User: The target is a regulator of ribonuclease activity B domain-containing protein from Pseudomonadota, possibly just one domain of it.

Target sequence: MIKNFPNDDDGDVLKGLQEKGVDLNQPRKIEYYCYAENESVAFKIAAKIEDLGYQCDVFHDENASSIDKVYSVYCAQIMVPAYDDIIRTQSELNSALSNFNTKCDGWGTLVE

Starting 64-residue minibinder: QTVVTVTSDYQALVRDDKGNSYVIRPVAPGDEVTIIEENSTVWVLIRRPDGTVELRARRARKRR

Predicted structure:
Amino acid sequence: MIKNFPNDDDGDVLKGLQEKGVDLNQPRKIEYYCYAENESVAFKIAAKIEDLGYQCDVFHDENASSIDKVYSVYCAQIMVPAYDDIIRTQSELNSALSNFNTKCDGWGTLVE
Amino acid sequence: QTVVTVTSDYQALVRDDKGNSYVIRPVAPGDEVTIIEENSTVWVLIRRPDGTVELRARRARKRR
Repeated sequence: MIKNFPNDDDGDVLKGLQEKGVDLNQPRKIEYYCYAENESVAFKIAAKIEDLGYQCDVFHDENASSIDKVYSVYCAQIMVPAYDDIIRTQSELNSALSNFNTKCDGWGTLVE
Repeated sequence: QTVVTVTSDYQALVRDDKGNSYVIRPVAPGDEVTIIEENSTVWVLIRRPDGTVELRARRARKRR
């Protein structure tokens, strides 16, 4: 079934996934990305987001002097990637991140 | 389109045409990582030394 999506950044990604043949009605691992300036903040973020039920990993982004924040926090869950749920998830993550001077800066998934 | 060969550290730092940086992981030494921007999607193609290929999608970053 071909779905229509809003004309925004998140809708465009979903449209592209559909065009590549991804079944958007099936659960899949969706990763959400945020960034931290130091290790302590990164692990506090990870702990908070894990309490919401995500699997989080913290990485030091080596050779990342051109990136403002040098730690990545990947927060993943298995979900059906419906547009409204992608938007809701980002809003929930941003609320949880509000005290850390950071926000969700994108999401992604394995295609094939 | 930007292509980076992974040498060590199990990550690849790649820039798009707008100057946004992405750290792509997991990857391994010898992998070739290509990003292709299309609309609001960054397609990440990873070609392994054994010839296998993985494709990922990421929402493009707006600005650093």

Where is the site?

Expert: It spans a target helix bearing Asp9, Asp10 and Val13, the strand from Asp105 to Leu110, and a sheet surface around Tyr35, Phe59 and Tyr74. All structures and binding effects here are computed, not measured. Each mutant is built on and compared with the template, the best design so far.

User: Suppose S40R+R64E were present. Would this be a poorer binder?

Expert: Yes, it is predicted to be poorer. Binder loop residue Ser40 hydrogen-bonds to target Asp9 and Asp12, and arginine forms salt bridges with them instead. Binder position 64 has no steady contact either way. These contacts don't explain the loss.

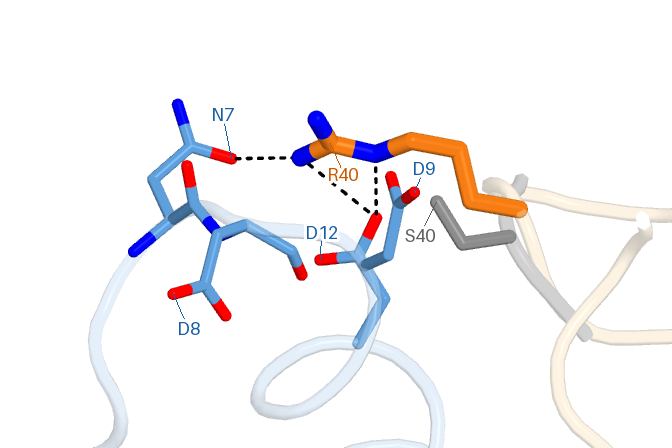
S40R beside target Asn7, Asp9 and Asp12, with the old side chain gray, the new one orange and target residues blue. Dashes in these pictures mark polar contacts in a single prediction; the discussion ignores those that don't recur across predictions.

User: Judge R59V+R61N: does binding drop?

Expert: Yes, predicted binding drops sharply. Arg59, on binder strand 6, forms a salt bridge with target Asp10 and a hydrogen bond with Gln90; valine loses both. In the following loop, Asn61 gives up arginine's salt bridge to target Asp105. Removing positive charge from this acidic area probably hurts.

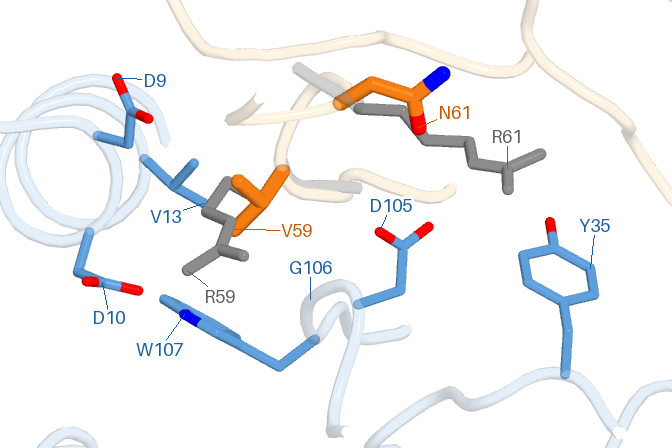
R59V+R61N with target Asp10, Asp105 and Trp107.

User: Characterise the binding outcome of W43Q+R64F.

Expert: Greatly impaired binding is predicted, with no reliable pose. Trp43, on binder strand 5, lies against target Gly16, Lys20 and Val111. Glutamine may be too small and polar to replace that ring, though R64F could contribute.

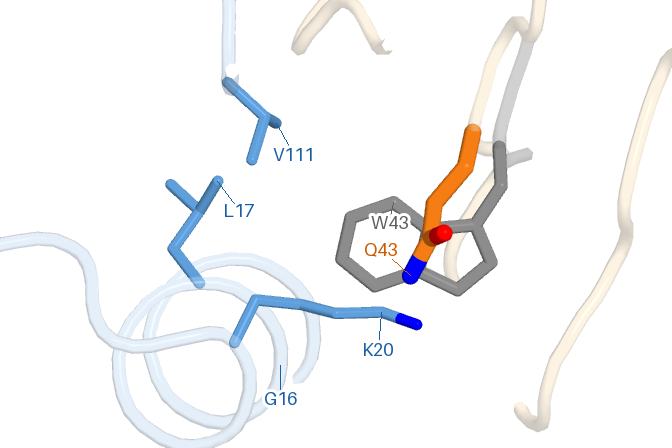
W43Q laid onto the template's pose, near target Gly16, Lys20 and Val111.

User: Tell me whether L13V+E54D+R56K+R59Q gains or loses affinity.

Expert: It loses predicted affinity. The binder's Gln59 keeps only a hydrogen bond to target Asp10 in place of the salt bridge, and its shorter Asp54 leaves target Leu110. Binder Val13 still touches target Asn63, and Lys56 gains a salt bridge to target Glu31, evidently without compensating.

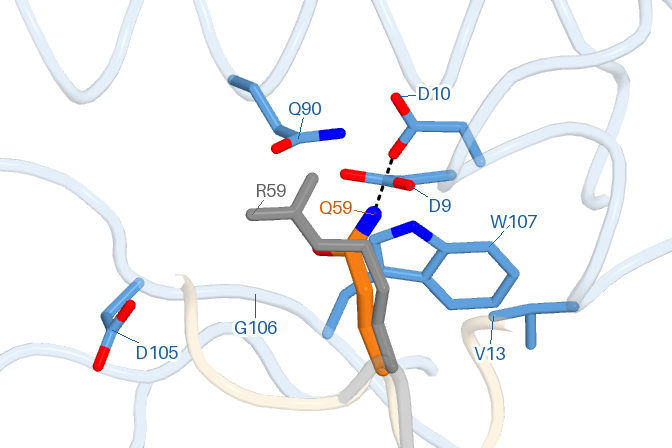
R59Q with target Asp10, Gln90 and Trp107.

User: Does Q11Y+S21P+V23I+R56Q weaken binding?

Expert: No, it is predicted to strengthen it, and this becomes the template. Binder loop residue Tyr11 and strand 3 residue Ile23 both gain contact with target Phe59, and Ile23 also rests against target Tyr74. Binder Pro21 and Gln56 make only glancing contacts. Better burial of the target's aromatic rings is a plausible cause.

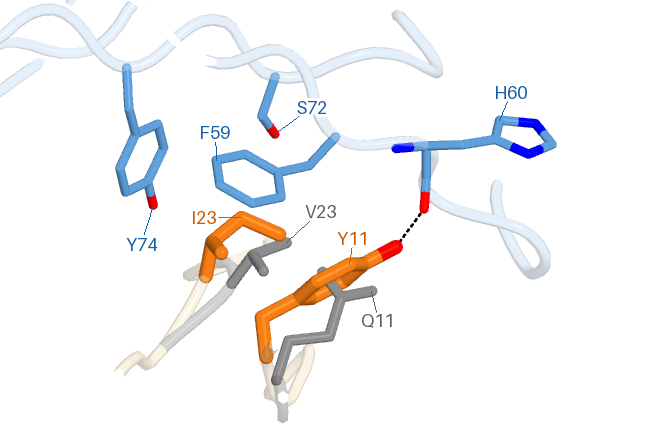
V23I and Q11Y near target Phe59 and Tyr74, with the old binder laid onto the new pose.

User: Suppose Y11L+T41L were present. Would binding be poorer?

Expert: Yes, poorer in the model. Binder Leu11 leaves target Phe59 for His60 and Asp61, and Ile23 loses its packing with target Tyr74. Leu41, on binder strand 5, gains contact with target Val13 and Gly16, apparently too little to offset this.

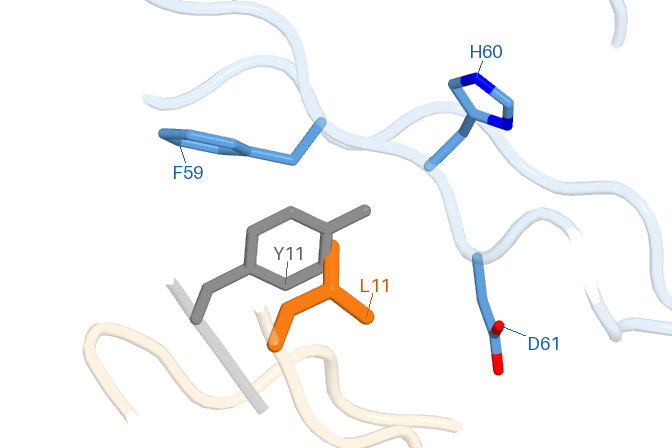
Y11L with target Phe59, His60 and Asp61.

User: Judge Y11F+R25L: does binding fall?

Expert: Yes, computed binding falls steeply, and the pose shifts. Binder Phe11 still meets target Phe59, but leucine cannot make loop residue Arg25's salt bridges to target Glu31 and Asp57. Binder Ile23 also loses target Phe59 and Tyr74, suggesting that the charge helps hold this region in place.

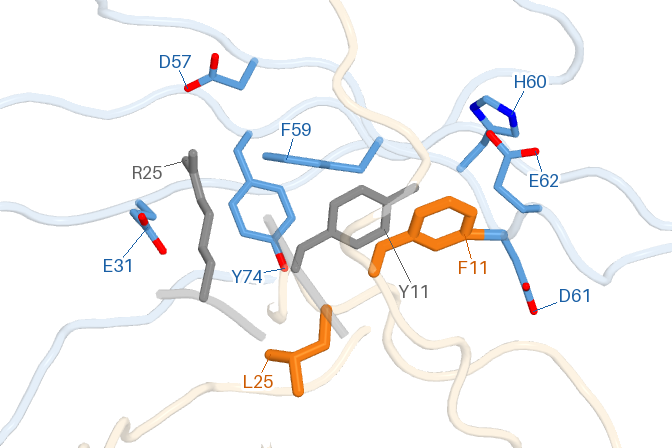
Y11F+R25L with target Glu31, Asp57 and Phe59.

User: Characterise the outcome of R61S+R64N.

Expert: Essentially unchanged binding is predicted, so the template stays. Binder Ser61 replaces the salt bridge to target Asp105 with a hydrogen bond, and the backbone of neighbouring Lys62 adds another, which may compensate. Binder position 64 still makes no steady contact.

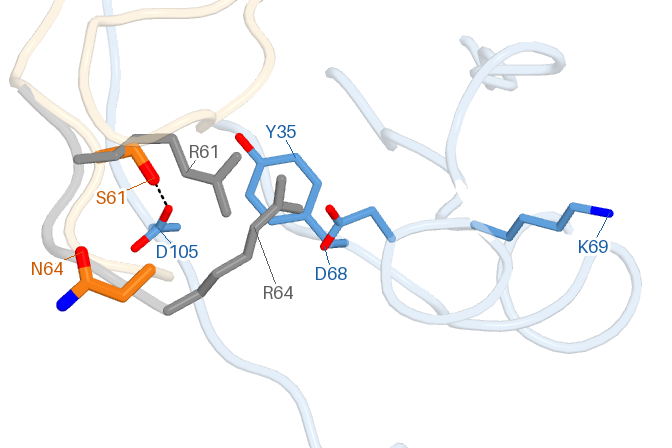
R61S+R64N near target Tyr35, Asp68 and Asp105.

User: Tell me whether R15K+V53K+E54D+R59N gains or loses affinity.

Expert: It is expected to lose affinity. Binder Lys15 preserves a salt bridge to target Asp61, and Lys53 has no steady partner. The likelier causes are on strand 6, where Asn59 loses target Asp10, Val13 and Gln90, and Asp54 loses target Leu110.

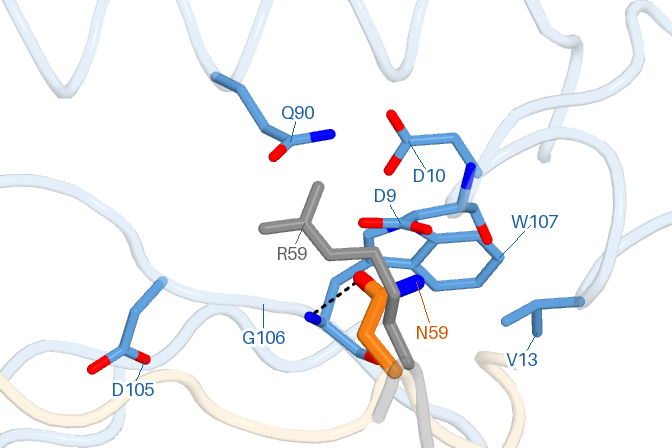
R59N with target Asp9, Asp10 and Trp107.

User: Does P21L+R59M weaken binding?

Expert: Yes, greatly, by prediction. Leu21, on binder strand 3, gains a backbone hydrogen bond to target Tyr35. Binder Met59 fills much of arginine's space but lacks its polar bonds to target Asp10 and Gln90, so shape alone seems insufficient.

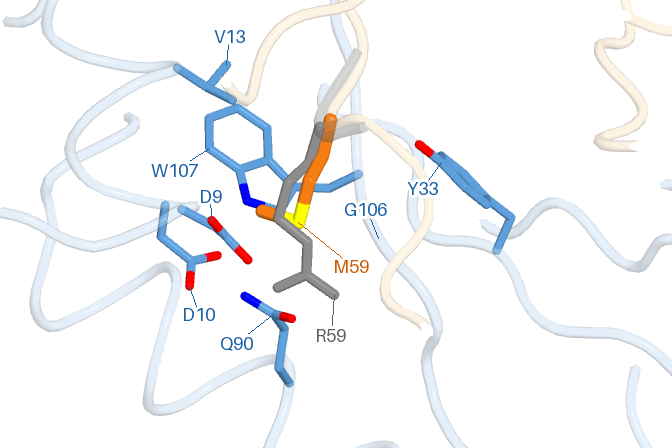
R59M with target Asp10, Val13 and Trp107.

User: Suppose I23V+R59P were present. Would this be a poorer binder?

Expert: Yes, a far poorer one in the model, with no trustworthy pose. Proline lacks both the charge and the backbone NH of binder Arg59, which probably disrupts strand pairing with target Trp107. Valine at binder position 23 also offers less bulk to target Phe59 and Tyr74.

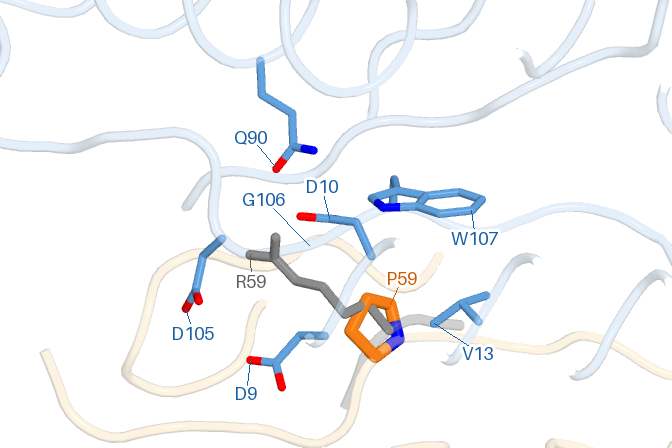
R59P laid onto the template's pose, near target Asp10 and Trp107.

User: Judge L13Y+E54W+K62N+R64F: does binding drop?

Expert: Yes, predicted binding drops heavily, and the binder docks differently. Its position 13, on strand 2, moves from target Asp61 to Phe43 and Val58. Trp54 spreads over target Gly108 to Leu110, while Asn62 loses lysine's salt bridge to target Asp9. The rearrangement obscures which substitution matters.

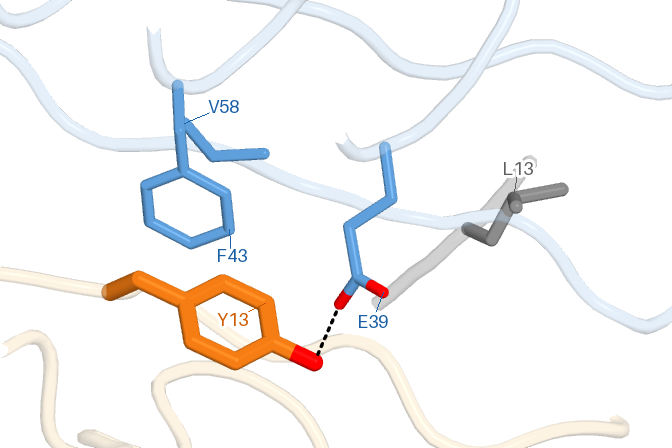
L13Y near target Phe43 and Val58, with the old binder laid onto the new pose.

User: Characterise the outcome of I23L+T41M+R61M+R64K.

Expert: Severely impaired binding is predicted, in a different pose. Binder position 23 abandons target Phe59 and Tyr74 for Asp12, and Met41 merely brushes target Asp61. Binder Met61 loses target Tyr35 and Asp105; unlike serine, it has no hydroxyl to offer that acid.

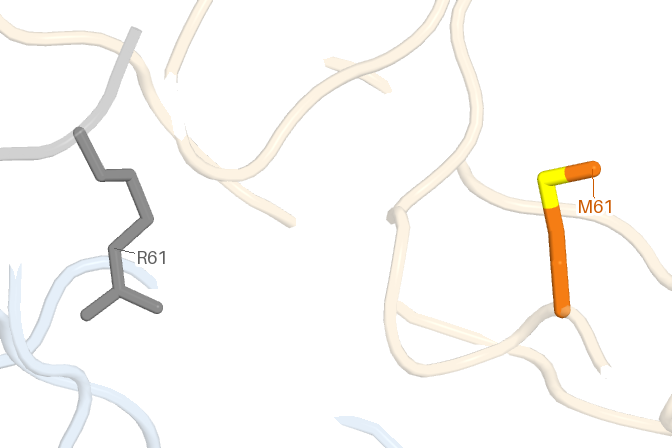
R61M, with the old binder laid onto the new pose and no target residue close enough to draw.

User: Tell me whether R25M+R59L gains or loses affinity.

Expert: It loses much of its predicted affinity. Binder Met25 gives up the salt bridges to target Glu31 and Asp57. Binder Leu59 still lies against target Val13 and Trp107 but cannot pair with Asp10. Both put hydrocarbon-rich side chains where acids probably favor positive charge.

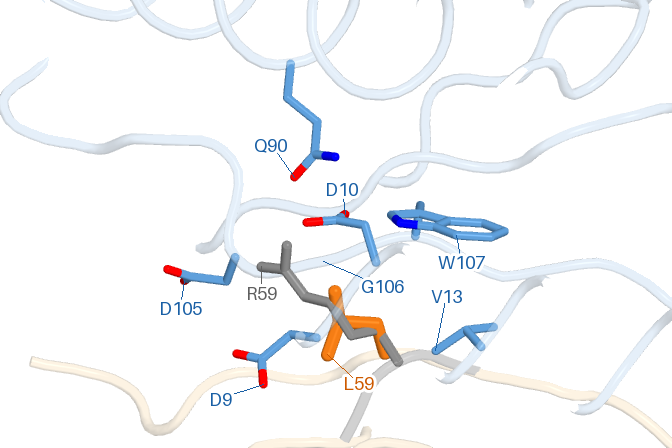
R59L with target Asp10, Val13 and Trp107.

User: Does R25Q+R64K weaken binding?

Expert: Yes, the predicted loss is large, and the pose is uncertain. Binder Arg64 has no steady contact in the template and lysine keeps its charge, so suspicion falls on Gln25, which cannot form salt bridges with target Glu31 and Asp57.

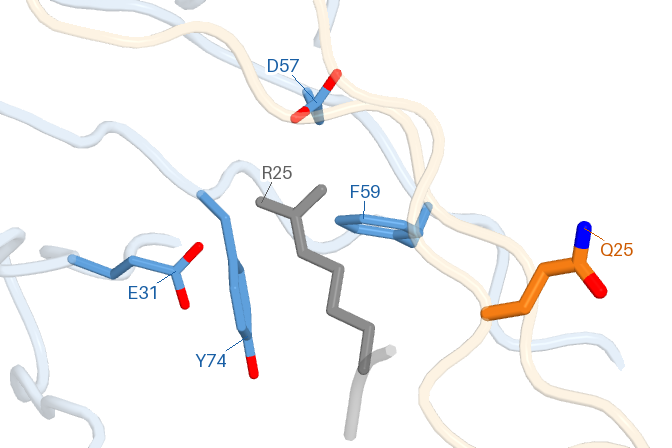
R25Q laid onto the template's pose, near target Glu31 and Asp57.

User: Suppose S40L+E54D+A57K+R61F were present. Would binding be poorer?

Expert: Yes, far poorer by prediction, without a dependable pose. Ala57, on binder strand 6, sits against target Leu17 and pairs backbones with Thr109, so lysine may not fit. Binder Leu40 and Phe61 also remove polar groups that meet target Asp9, Asp12 and Asp105.

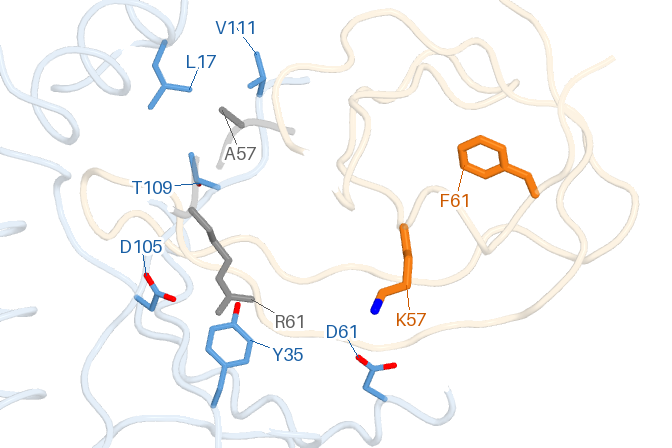
A57K and R61F laid onto the template's pose, near target Leu17, Asp105 and Thr109.

User: Judge L13S+R25K: does binding drop?

Expert: No, predicted binding climbs, making this the template. Binder Ser13 adds a hydrogen bond to target Asp61 that leucine cannot make. Binder Lys25 keeps the Glu31 salt bridge and Phe59 contact on the target, though it loses Asp57 and nears the like-charged Lys29. The serine may supply the gain, but it isn't tested alone.

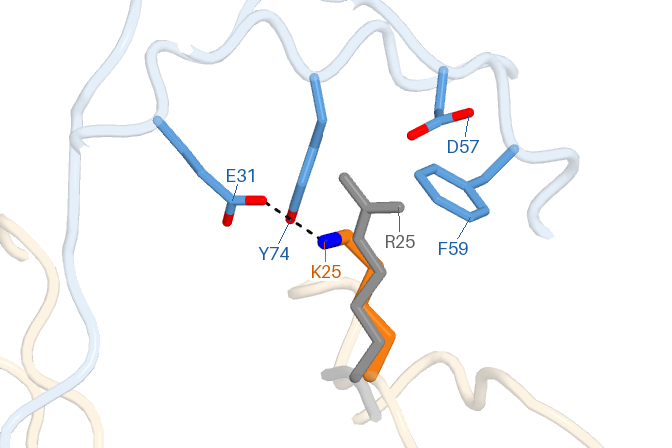
R25K with target Glu31, Asp57 and Phe59.

User: Characterise the outcome of E54D+A57L.

Expert: Badly impaired binding is predicted, and no pose is convincing. Leucine may crowd target Leu17 where binder Ala57 fits, disturbing the strand pairing. Binder Asp54 could share the blame, since in earlier mutants it loses target Leu110.

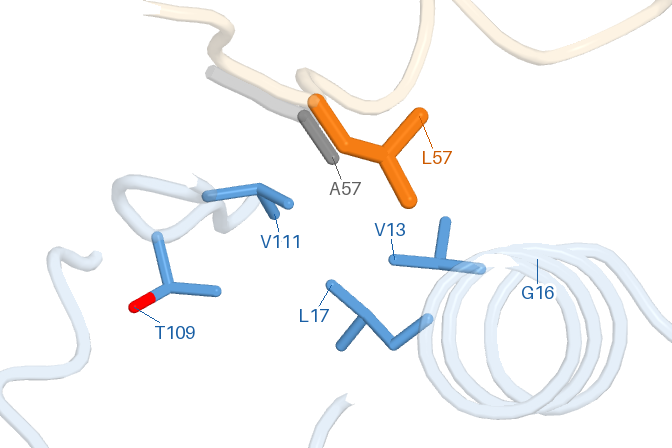
A57L laid onto the template's pose, near target Val13, Leu17 and Thr109.

User: Tell me whether D17E+L55E gains or loses affinity.

Expert: It gains predicted affinity and becomes the template. Glu55, on binder strand 6, keeps leucine's contact with target Lys20 and Val111 and adds a salt bridge to Lys20. That is the likely benefit, since binder loop position 17 has no steady contact before or after.

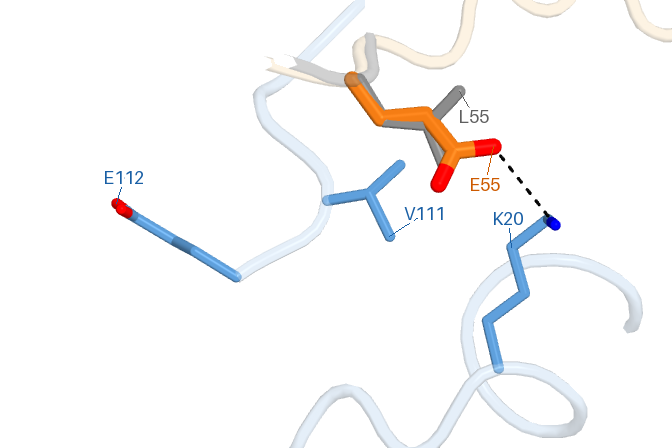
L55E with target Lys20, Val111 and Glu112.

User: Which design is best overall?

Expert: That last mutant, which carries Q11Y+L13S+D17E+S21P+V23I+R25K+L55E+R56Q. It is predicted to bind far better than the start, with a confidently modelled interface.

Final sequence: QTVVTVTSDYYASVRDEKGNPYIIKPVAPGDEVTIIEENSTVWVLIRRPDGTVEEQARRARKRR

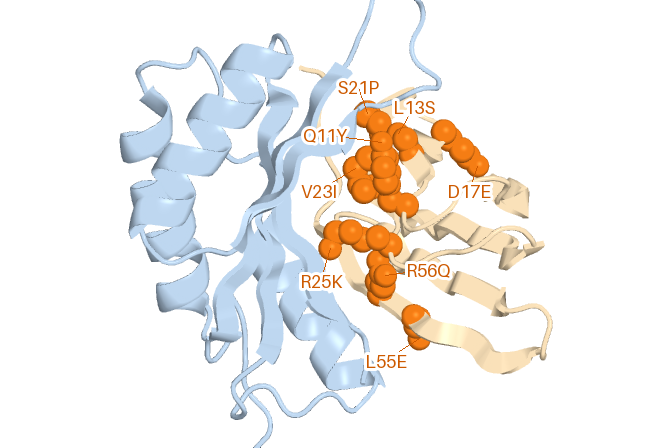
The final complex, with the target pale blue, the binder pale orange and side chains that differ from the start as orange spheres.

User: What does this target want from a binder?

Expert: The predictions favor a binder strand paired with target Trp107, Thr109 and Val111. Along it, they favor arginine at 59 for target Asp10 and Gln90, a small alanine at 57 against target Leu17, glutamate at 55 for target Lys20, and glutamate at 54 reaching target Leu110. Nearby, binder Trp43 covers the target helix.

Across the sheet, they favor binder Tyr11 and Ile23 against target Phe59, a positive charge at 25 for target Glu31, and serine at 13 for target Asp61. Binder position 61 accepts arginine or serine facing target Asp105.

They disfavor neutral residues at binder positions 25 and 59, bulk at 57, aspartate at 54 and loss of Trp43. Since every mutant combines substitutions, each of these preferences is an inference.